The target was a cold-shock protein from Bifidobacteriaceae.

Target sequence: MPSGRVRWFDAKKGFGFIESDDGHDVFLPQTALPKDTRDVRKGAKVEYSVIDGSKGPVAMDVTFVKSAPSLVKATRPKPDDMSAIVEDLIKLLDSAGNQLRRHRYPSASDSKKLATLLRAVADNFDVQE

Starting minibinder sequence: MMTRRQLLMVIAYHVEQFAKAREEAENSPDPAEGRRRYRRVVIEGANTLADTIREYRRARRAQ

Predicted starting complex, target first:
Amino acid sequence: MPSGRVRWFDAKKGFGFIESDDGHDVFLPQTALPKDTRDVRKGAKVEYSVIDGSKGPVAMDVTFVKSAPSLVKATRPKPDDMSAIVEDLIKLLDSAGNQLRRHRYPSASDSKKLATLLRAVADNFDVQE
Amino acid sequence: MMTRRQLLMVIAYHVEQFAKAREEAENSPDPAEGRRRYRRVVIEGANTLADTIREYRRARRAQ
């Protein structure tokens, strides 16, 4: 079964793209998503069927390959430790905000590190059953 | 962010959906309902395409 990761999905427009494991683009219409899909995160791992569209492959019957939610919950920092992490994140975001006010993004390396930290913190808040 | 190739894939998909909606309307057992569904598909799809193309051109000018 073909697999890949979501490059992006625009819920307002109702489409996005998957990067296949082979590295090519697969068009992702909203109709290919599970009926109860609320969020489509950039980088979400997916499995799907492919139909040949006139200008390239189109995804069907998409299934999200989820990490084990209980593992994330079991490795969750304690509230006191999470509070310290959040305080540090606030400082990092404030620094990024100052650079943005001067019309600059942080370096590509710093931007990637910030994005990784934000995703990790979000996962610890967004623990599901 | 969107590449030109991705834009072409987006356009092709919506054109195929317009054609499919037209065929479904022509084969509808309720012609008035079929025409209303077709118009809705075309209006919504055309608006989405216009927004997408506008955003693509804006992103290109900013580079």

All structures, and every judgment of whether binding rose, fell or held steady, were computed rather than measured.

The first design changed the binder's M to Y at position 2, M to D at position 9 and Y to M at position 13. Our calculations indicated that this strongly disfavored complex formation. In the starting binder, M2 lay against target W8, M9 against target F17, K55 and G56, and Y13 against target F27 and P29. The variant could not be placed reliably, so its contacts were unknown, and the starting design remained the incumbent.

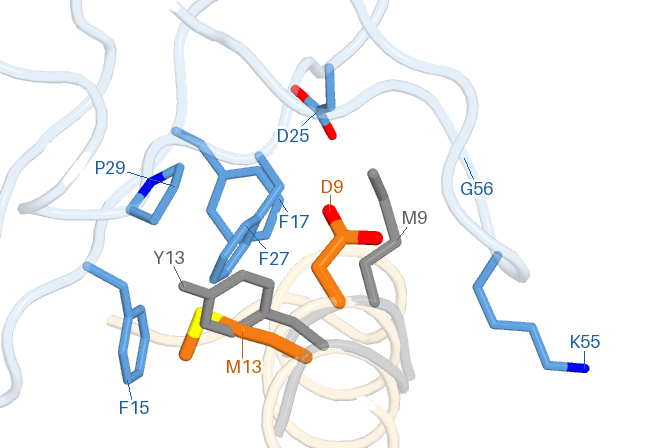
M to D at position 9 and Y to M at position 13 are overlaid on the incumbent's pose, with old side chains gray, new ones orange and target residues, including F17 and F27, blue. Each close-up shows one of several predicted models, with close polar atoms joined by dashes; some don't hold up in repeat predictions, and the text doesn't count them.

M to Y at position 2 was evaluated alone, and the predicted effect on binding was unfavorable. No dependable pose showed what became of this loop residue's contact with target W8. A flexible methionine may fit against the indole more easily than a rigid ring does.

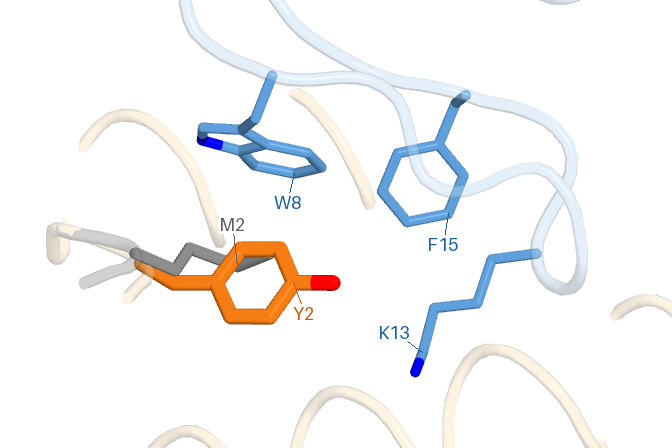
M to Y at position 2, with target W8, K13 and F15.

Together, M to D at position 9 and E to D at position 55 were predicted to weaken affinity greatly. The variant's placement was uncertain. Aspartate at 9 would put a charge where methionine had covered target F17, while the shorter acid at 55 might not preserve the salt bridge to target K13. Either could have contributed.

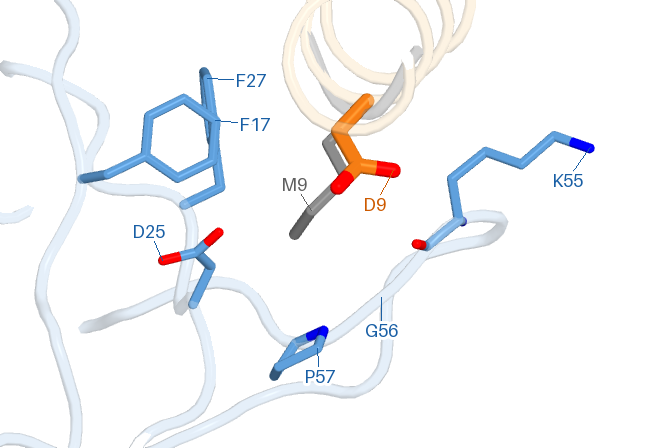
M to D at position 9, overlaid on the incumbent's pose near target F17, K55 and G56.

Carrying Y to I at position 13 and E to Q at position 16, the binder was expected to be far weaker than the incumbent. Binder Y13 had rested against target F27 and P29, and E16 had hydrogen-bonded to target S54. No trustworthy complex emerged, but losing a broad ring and a charged hydrogen-bond acceptor could have loosened both sites.

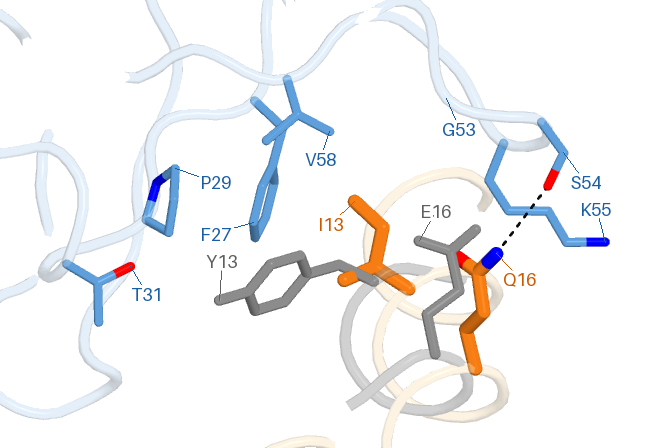
Y to I at position 13 and E to Q at position 16, with target F27, P29 and S54.

H to Y at position 14, set against the incumbent, gave roughly a tie in predicted binding. Both rings lay against target F15, suggesting that either could serve there. Binder M9 also gained contact with target D25, with no evident benefit. The substitution was not kept.

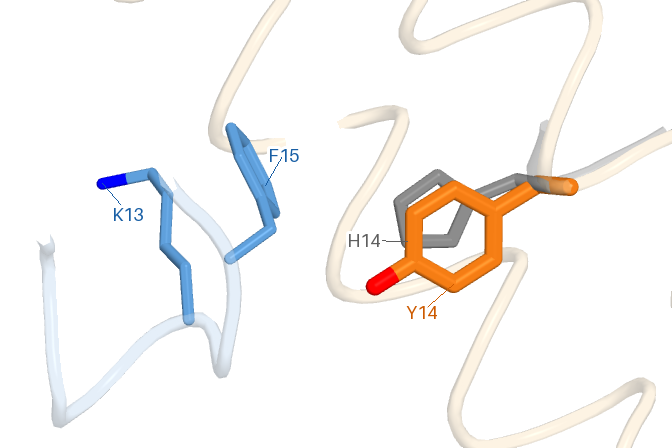
H to Y at position 14, with target K13 and F15.

Calculations on Q to F at position 6 with T to D at position 48 indicated that the pair strongly disfavored association. Binder Q6 had touched target F17 and hydrogen-bonded to target D25, while T48 had met target K13 and F15. The new geometry was unresolved, but phenylalanine cannot supply that hydrogen bond, and aspartate is a poor partner for an aromatic face.

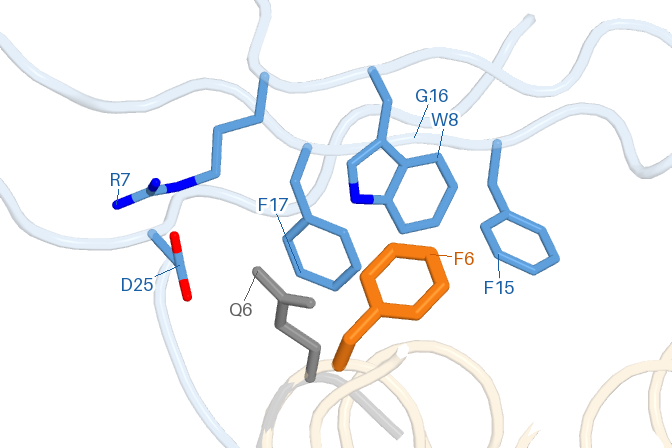
Q to F at position 6, overlaid on the incumbent's pose near target W8, F17 and D25.

L to M at position 8 and Y to T at position 13 were evaluated together, and the computed verdict on binding was very unfavorable. Binder L8 had only grazed target K55, so the likelier cause was threonine's inability to span target F27 and P29 as tyrosine had. There was no reliable pose to check this against.

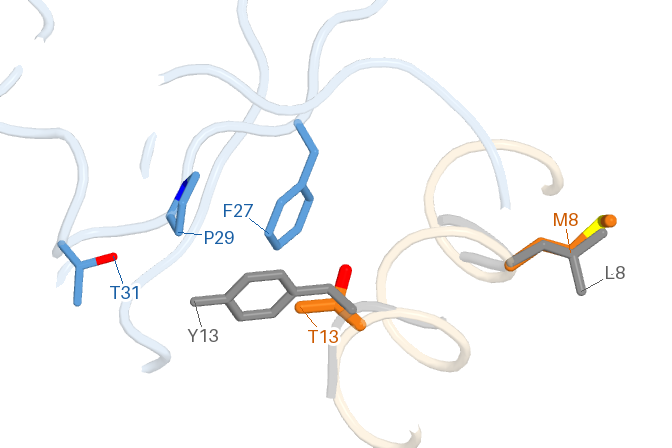
Y to T at position 13 and L to M at position 8, overlaid on the incumbent's pose with target F27, P29 and T31.

The next design combined A to Y at position 12, E to N at position 16 and T to F at position 52. Predicted affinity fell sharply, and the binding arrangement was left undefined. Binder A12 had sat against target K55, and T52 had skimmed target K13 and F15. Large rings might have crowded those places, while asparagine might have lost the hydrogen bonding to target S54.

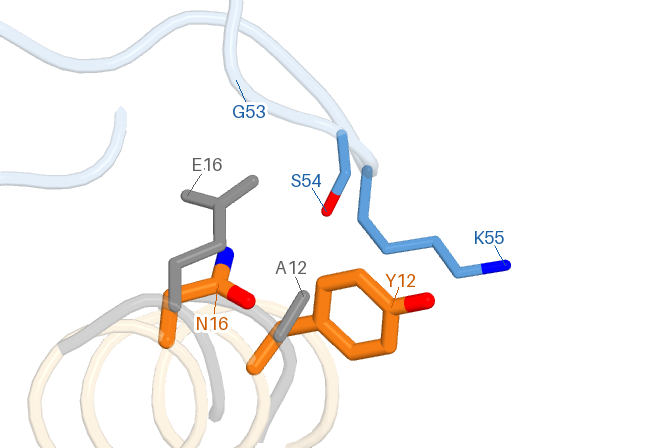
A to Y at position 12 and E to N at position 16, overlaid on the incumbent's pose near target G53, S54 and K55.

With Q to Y at position 6 and Y to D at position 13, the binder was expected to hold the target far more weakly than the incumbent did. It could not be positioned with confidence. The substitutions plausibly disturbed the hydrogen bond to target D25 and brought a charge to the nonpolar surface of target F27 and P29.

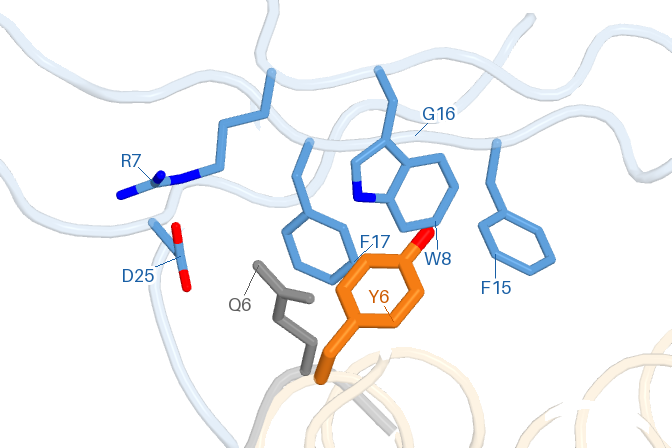
Q to Y at position 6, overlaid on the incumbent's pose near target W8, F17 and D25.

When M to L at position 2 plus M to Y at position 9 was compared with the incumbent, the predicted binding advantage went heavily to the incumbent. The unbranched methionines had fitted against target W8 and between target F17 and G56, respectively. A branched chain and a bulky ring may have adapted less well, though no dependable structure showed it.

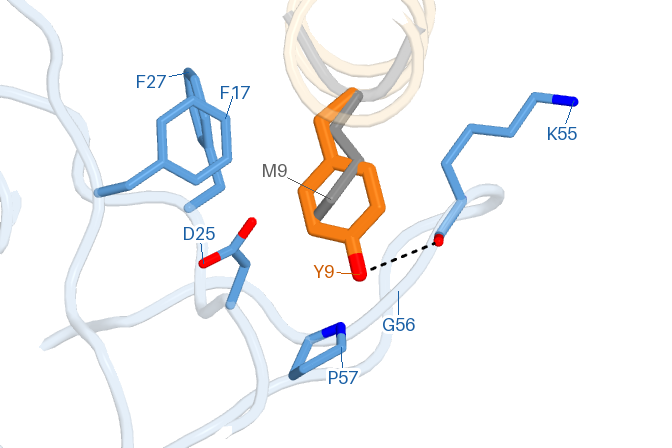
M to Y at position 9, with target F17, F27, K55 and G56.

Another design brought A to G at position 12, E to D at position 16 and T to V at position 48. Our calculations indicated that these favored complex formation, and all three were carried into a new incumbent. Binder G12 only brushed target S54 and K55, where alanine had leaned on K55. Binder D16 kept the hydrogen bonding to target S54, including its backbone, on a shorter side chain. Binder V48 gave up contact with target K13 but offered target F15 a wholly nonpolar neighbor. Meanwhile binder M9 left target K55 and gained target D25, V26 and P57. The smaller side chains may have let the first helix settle differently, but no substitution could be credited alone.

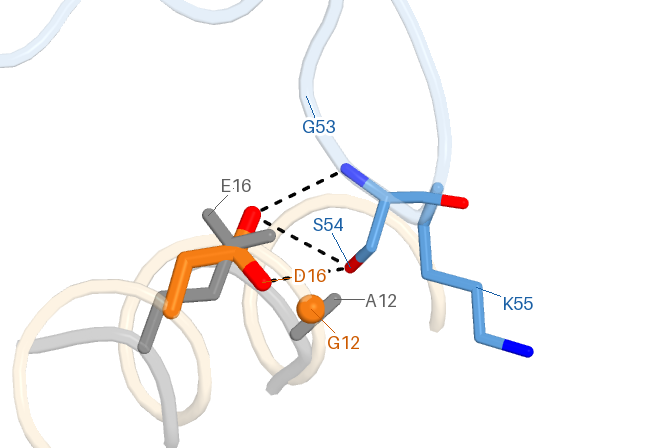
E to D at position 16 and A to G at position 12, with target G53, S54 and K55.

V to F at position 15 of the binder was evaluated next, and the predicted effect on binding was favorable. It became part of the incumbent. Neither residue made steady contact with the target, so the contacts did not explain the gain. An effect on the binder's own packing was one possibility.

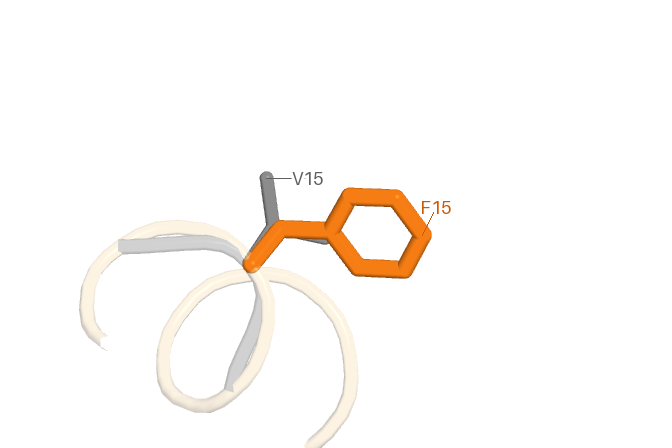
V to F at position 15 of the binder, with no target residue close enough to draw.

Q to E at position 6, G to E at position 12 and T to F at position 52 were jointly predicted to weaken affinity severely. No credible pose resulted. Glutamate at 6 would replace a hydrogen-bond donor with a like charge beside target D25. The other substitutions added bulk near target S54 and K55, and where binder T52 now rested against target K13 and F15.

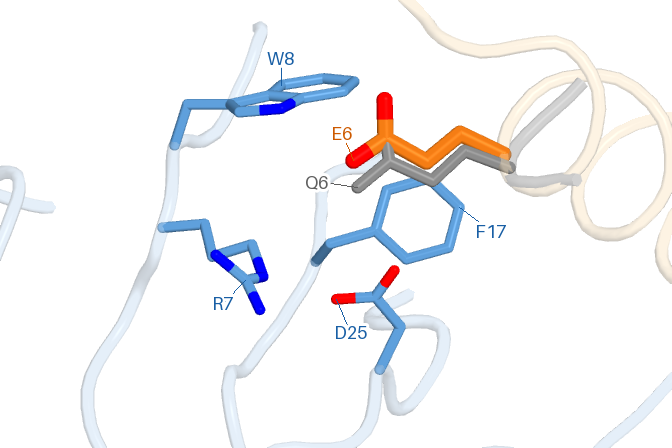
Q to E at position 6, overlaid on the incumbent's pose near target F17 and D25.

Carrying M to L at position 2 and Q to E at position 6, the binder was expected to be much weaker than the incumbent. Binder M2 had by then reached both W8 and F15 of the target. The variant's contacts could not be established. Repulsion from target D25 was again plausible, but could not be separated from the loss of methionine.

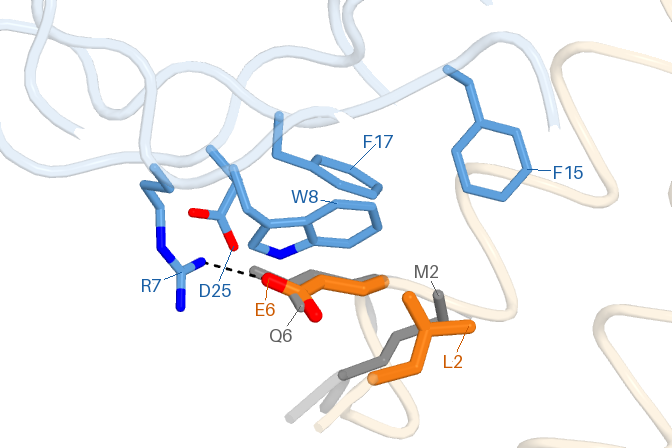
Q to E at position 6 and M to L at position 2, with target W8, F15, F17 and D25.

A design with V to T at position 10, G to A at position 12 and A to V at position 32 was set against the incumbent, which kept the advantage in predicted binding. Binder T10 retained valine's contacts with target F15 and F27 but not F17. Binder A12 again leaned on target K55, and position 32 had no steady target contact either way. Binder M9 lost target V26, and binder T52 lost target F15. The change at M9 fitted the idea that glycine at 12 helped seat the helix, without proving it.

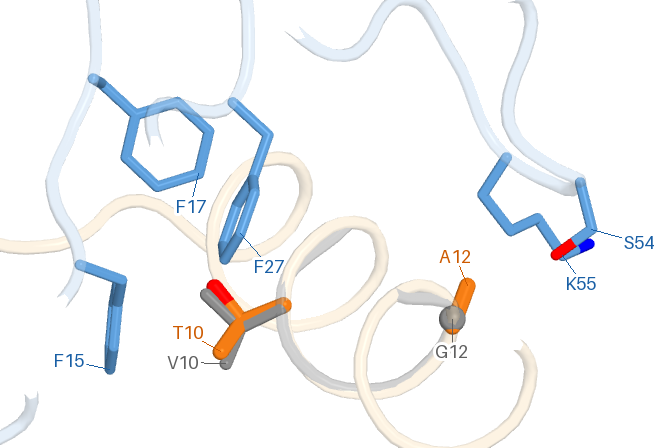
V to T at position 10 and G to A at position 12, with target F15, F17, F27 and K55.

For Y to F at position 13 with T to W at position 52, our calculations indicated that complex formation was strongly disfavored. Binder Y13 had been touching target F27, P29 and V58. Phenylalanine would keep its ring, so crowding by tryptophan near target K13 and F15 was a reasonable suspicion. The pose was unreliable, however, and the missing hydroxyl could also have mattered.

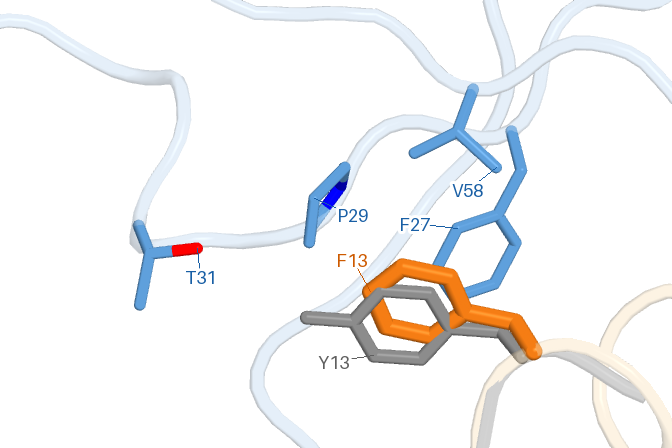
Y to F at position 13, overlaid on the incumbent's pose near target F27, P29 and V58.

Q to K at position 6 and Y to M at position 13 were assessed as a pair, and the computed call on binding was very unfavorable. Lysine could in principle have paired with target D25, but no settled structure supported that. Any such benefit may have been outweighed by removing the ring that covered target F27, P29 and V58.

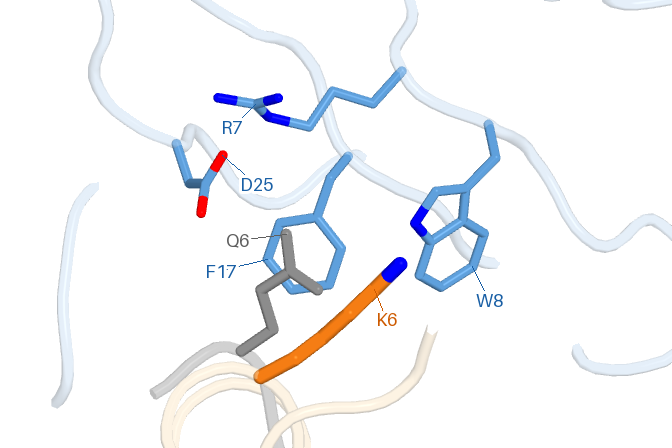
Q to K at position 6, overlaid on the incumbent's pose near target F17 and D25.

L to E at position 8 with V to T at position 10 was predicted to improve affinity, and both entered the incumbent. Binder E8, like leucine, only grazed target K55, although its negative charge might have attracted that lysine. Binder T10 again touched target F15 and F27 without F17, and binder T52 again lost target F15. Those losses had thus accompanied both a worse and a better design, so they could not alone explain the earlier setback. Whether threonine helped or was merely tolerated remained open.

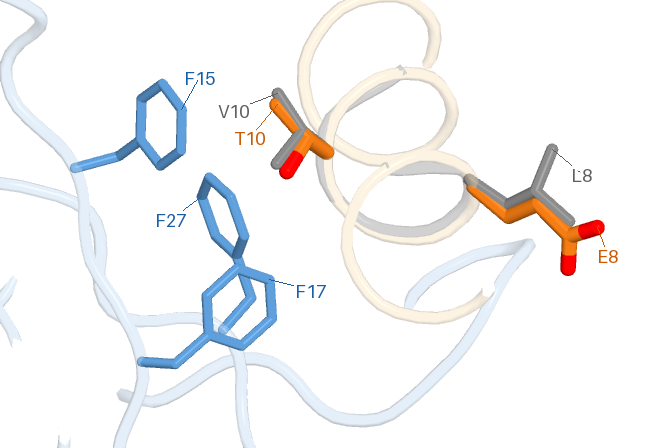
V to T at position 10 and L to E at position 8, with target F15, F17 and F27.

That design was the best overall, and was predicted to bind far better than the start. It carried E8, T10, G12, F15, D16 and V48.

Final sequence: MMTRRQLEMTIGYHFDQFAKAREEAENSPDPAEGRRRYRRVVIEGANVLADTIREYRRARRAQ

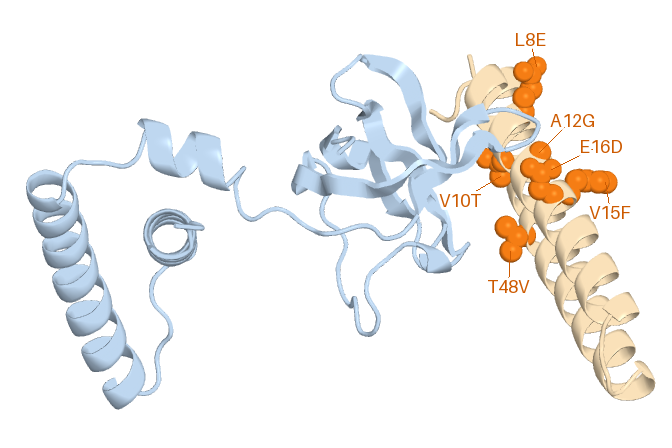
The final complex, with the target pale blue, the binder pale orange and side chains that differ from the start as orange spheres.

The predictions favored a binder that covered the target's exposed aromatic residues with mostly nonpolar side chains and met its polar groups nearby. In the confidently modelled final interface, flexible binder M2 lay against target W8 and F15, and M9 against target F17, D25, V26, G56 and P57. The ring of binder Y13 covered target F27, P29 and V58. Compact binder T10 and V48 met target F15, with T10 also reaching F27. Among the polar contacts, the neutral amide of binder Q6 hydrogen-bonded to target D25, the acid D16 to target S54, and R5 to the backbone of target K55, while binder E55 formed a salt bridge with target K13.

The predictions also favored phenylalanine at binder position 15 and, only as parts of combinations, glycine at 12 and glutamate at 8. They disfavored tyrosine at 2, and every design that replaced Q6, M9 or Y13 or put a large ring at 52. Apart from tyrosine at 2, those warnings came from combined substitutions, so they marked changes to avoid without establishing the cost of each.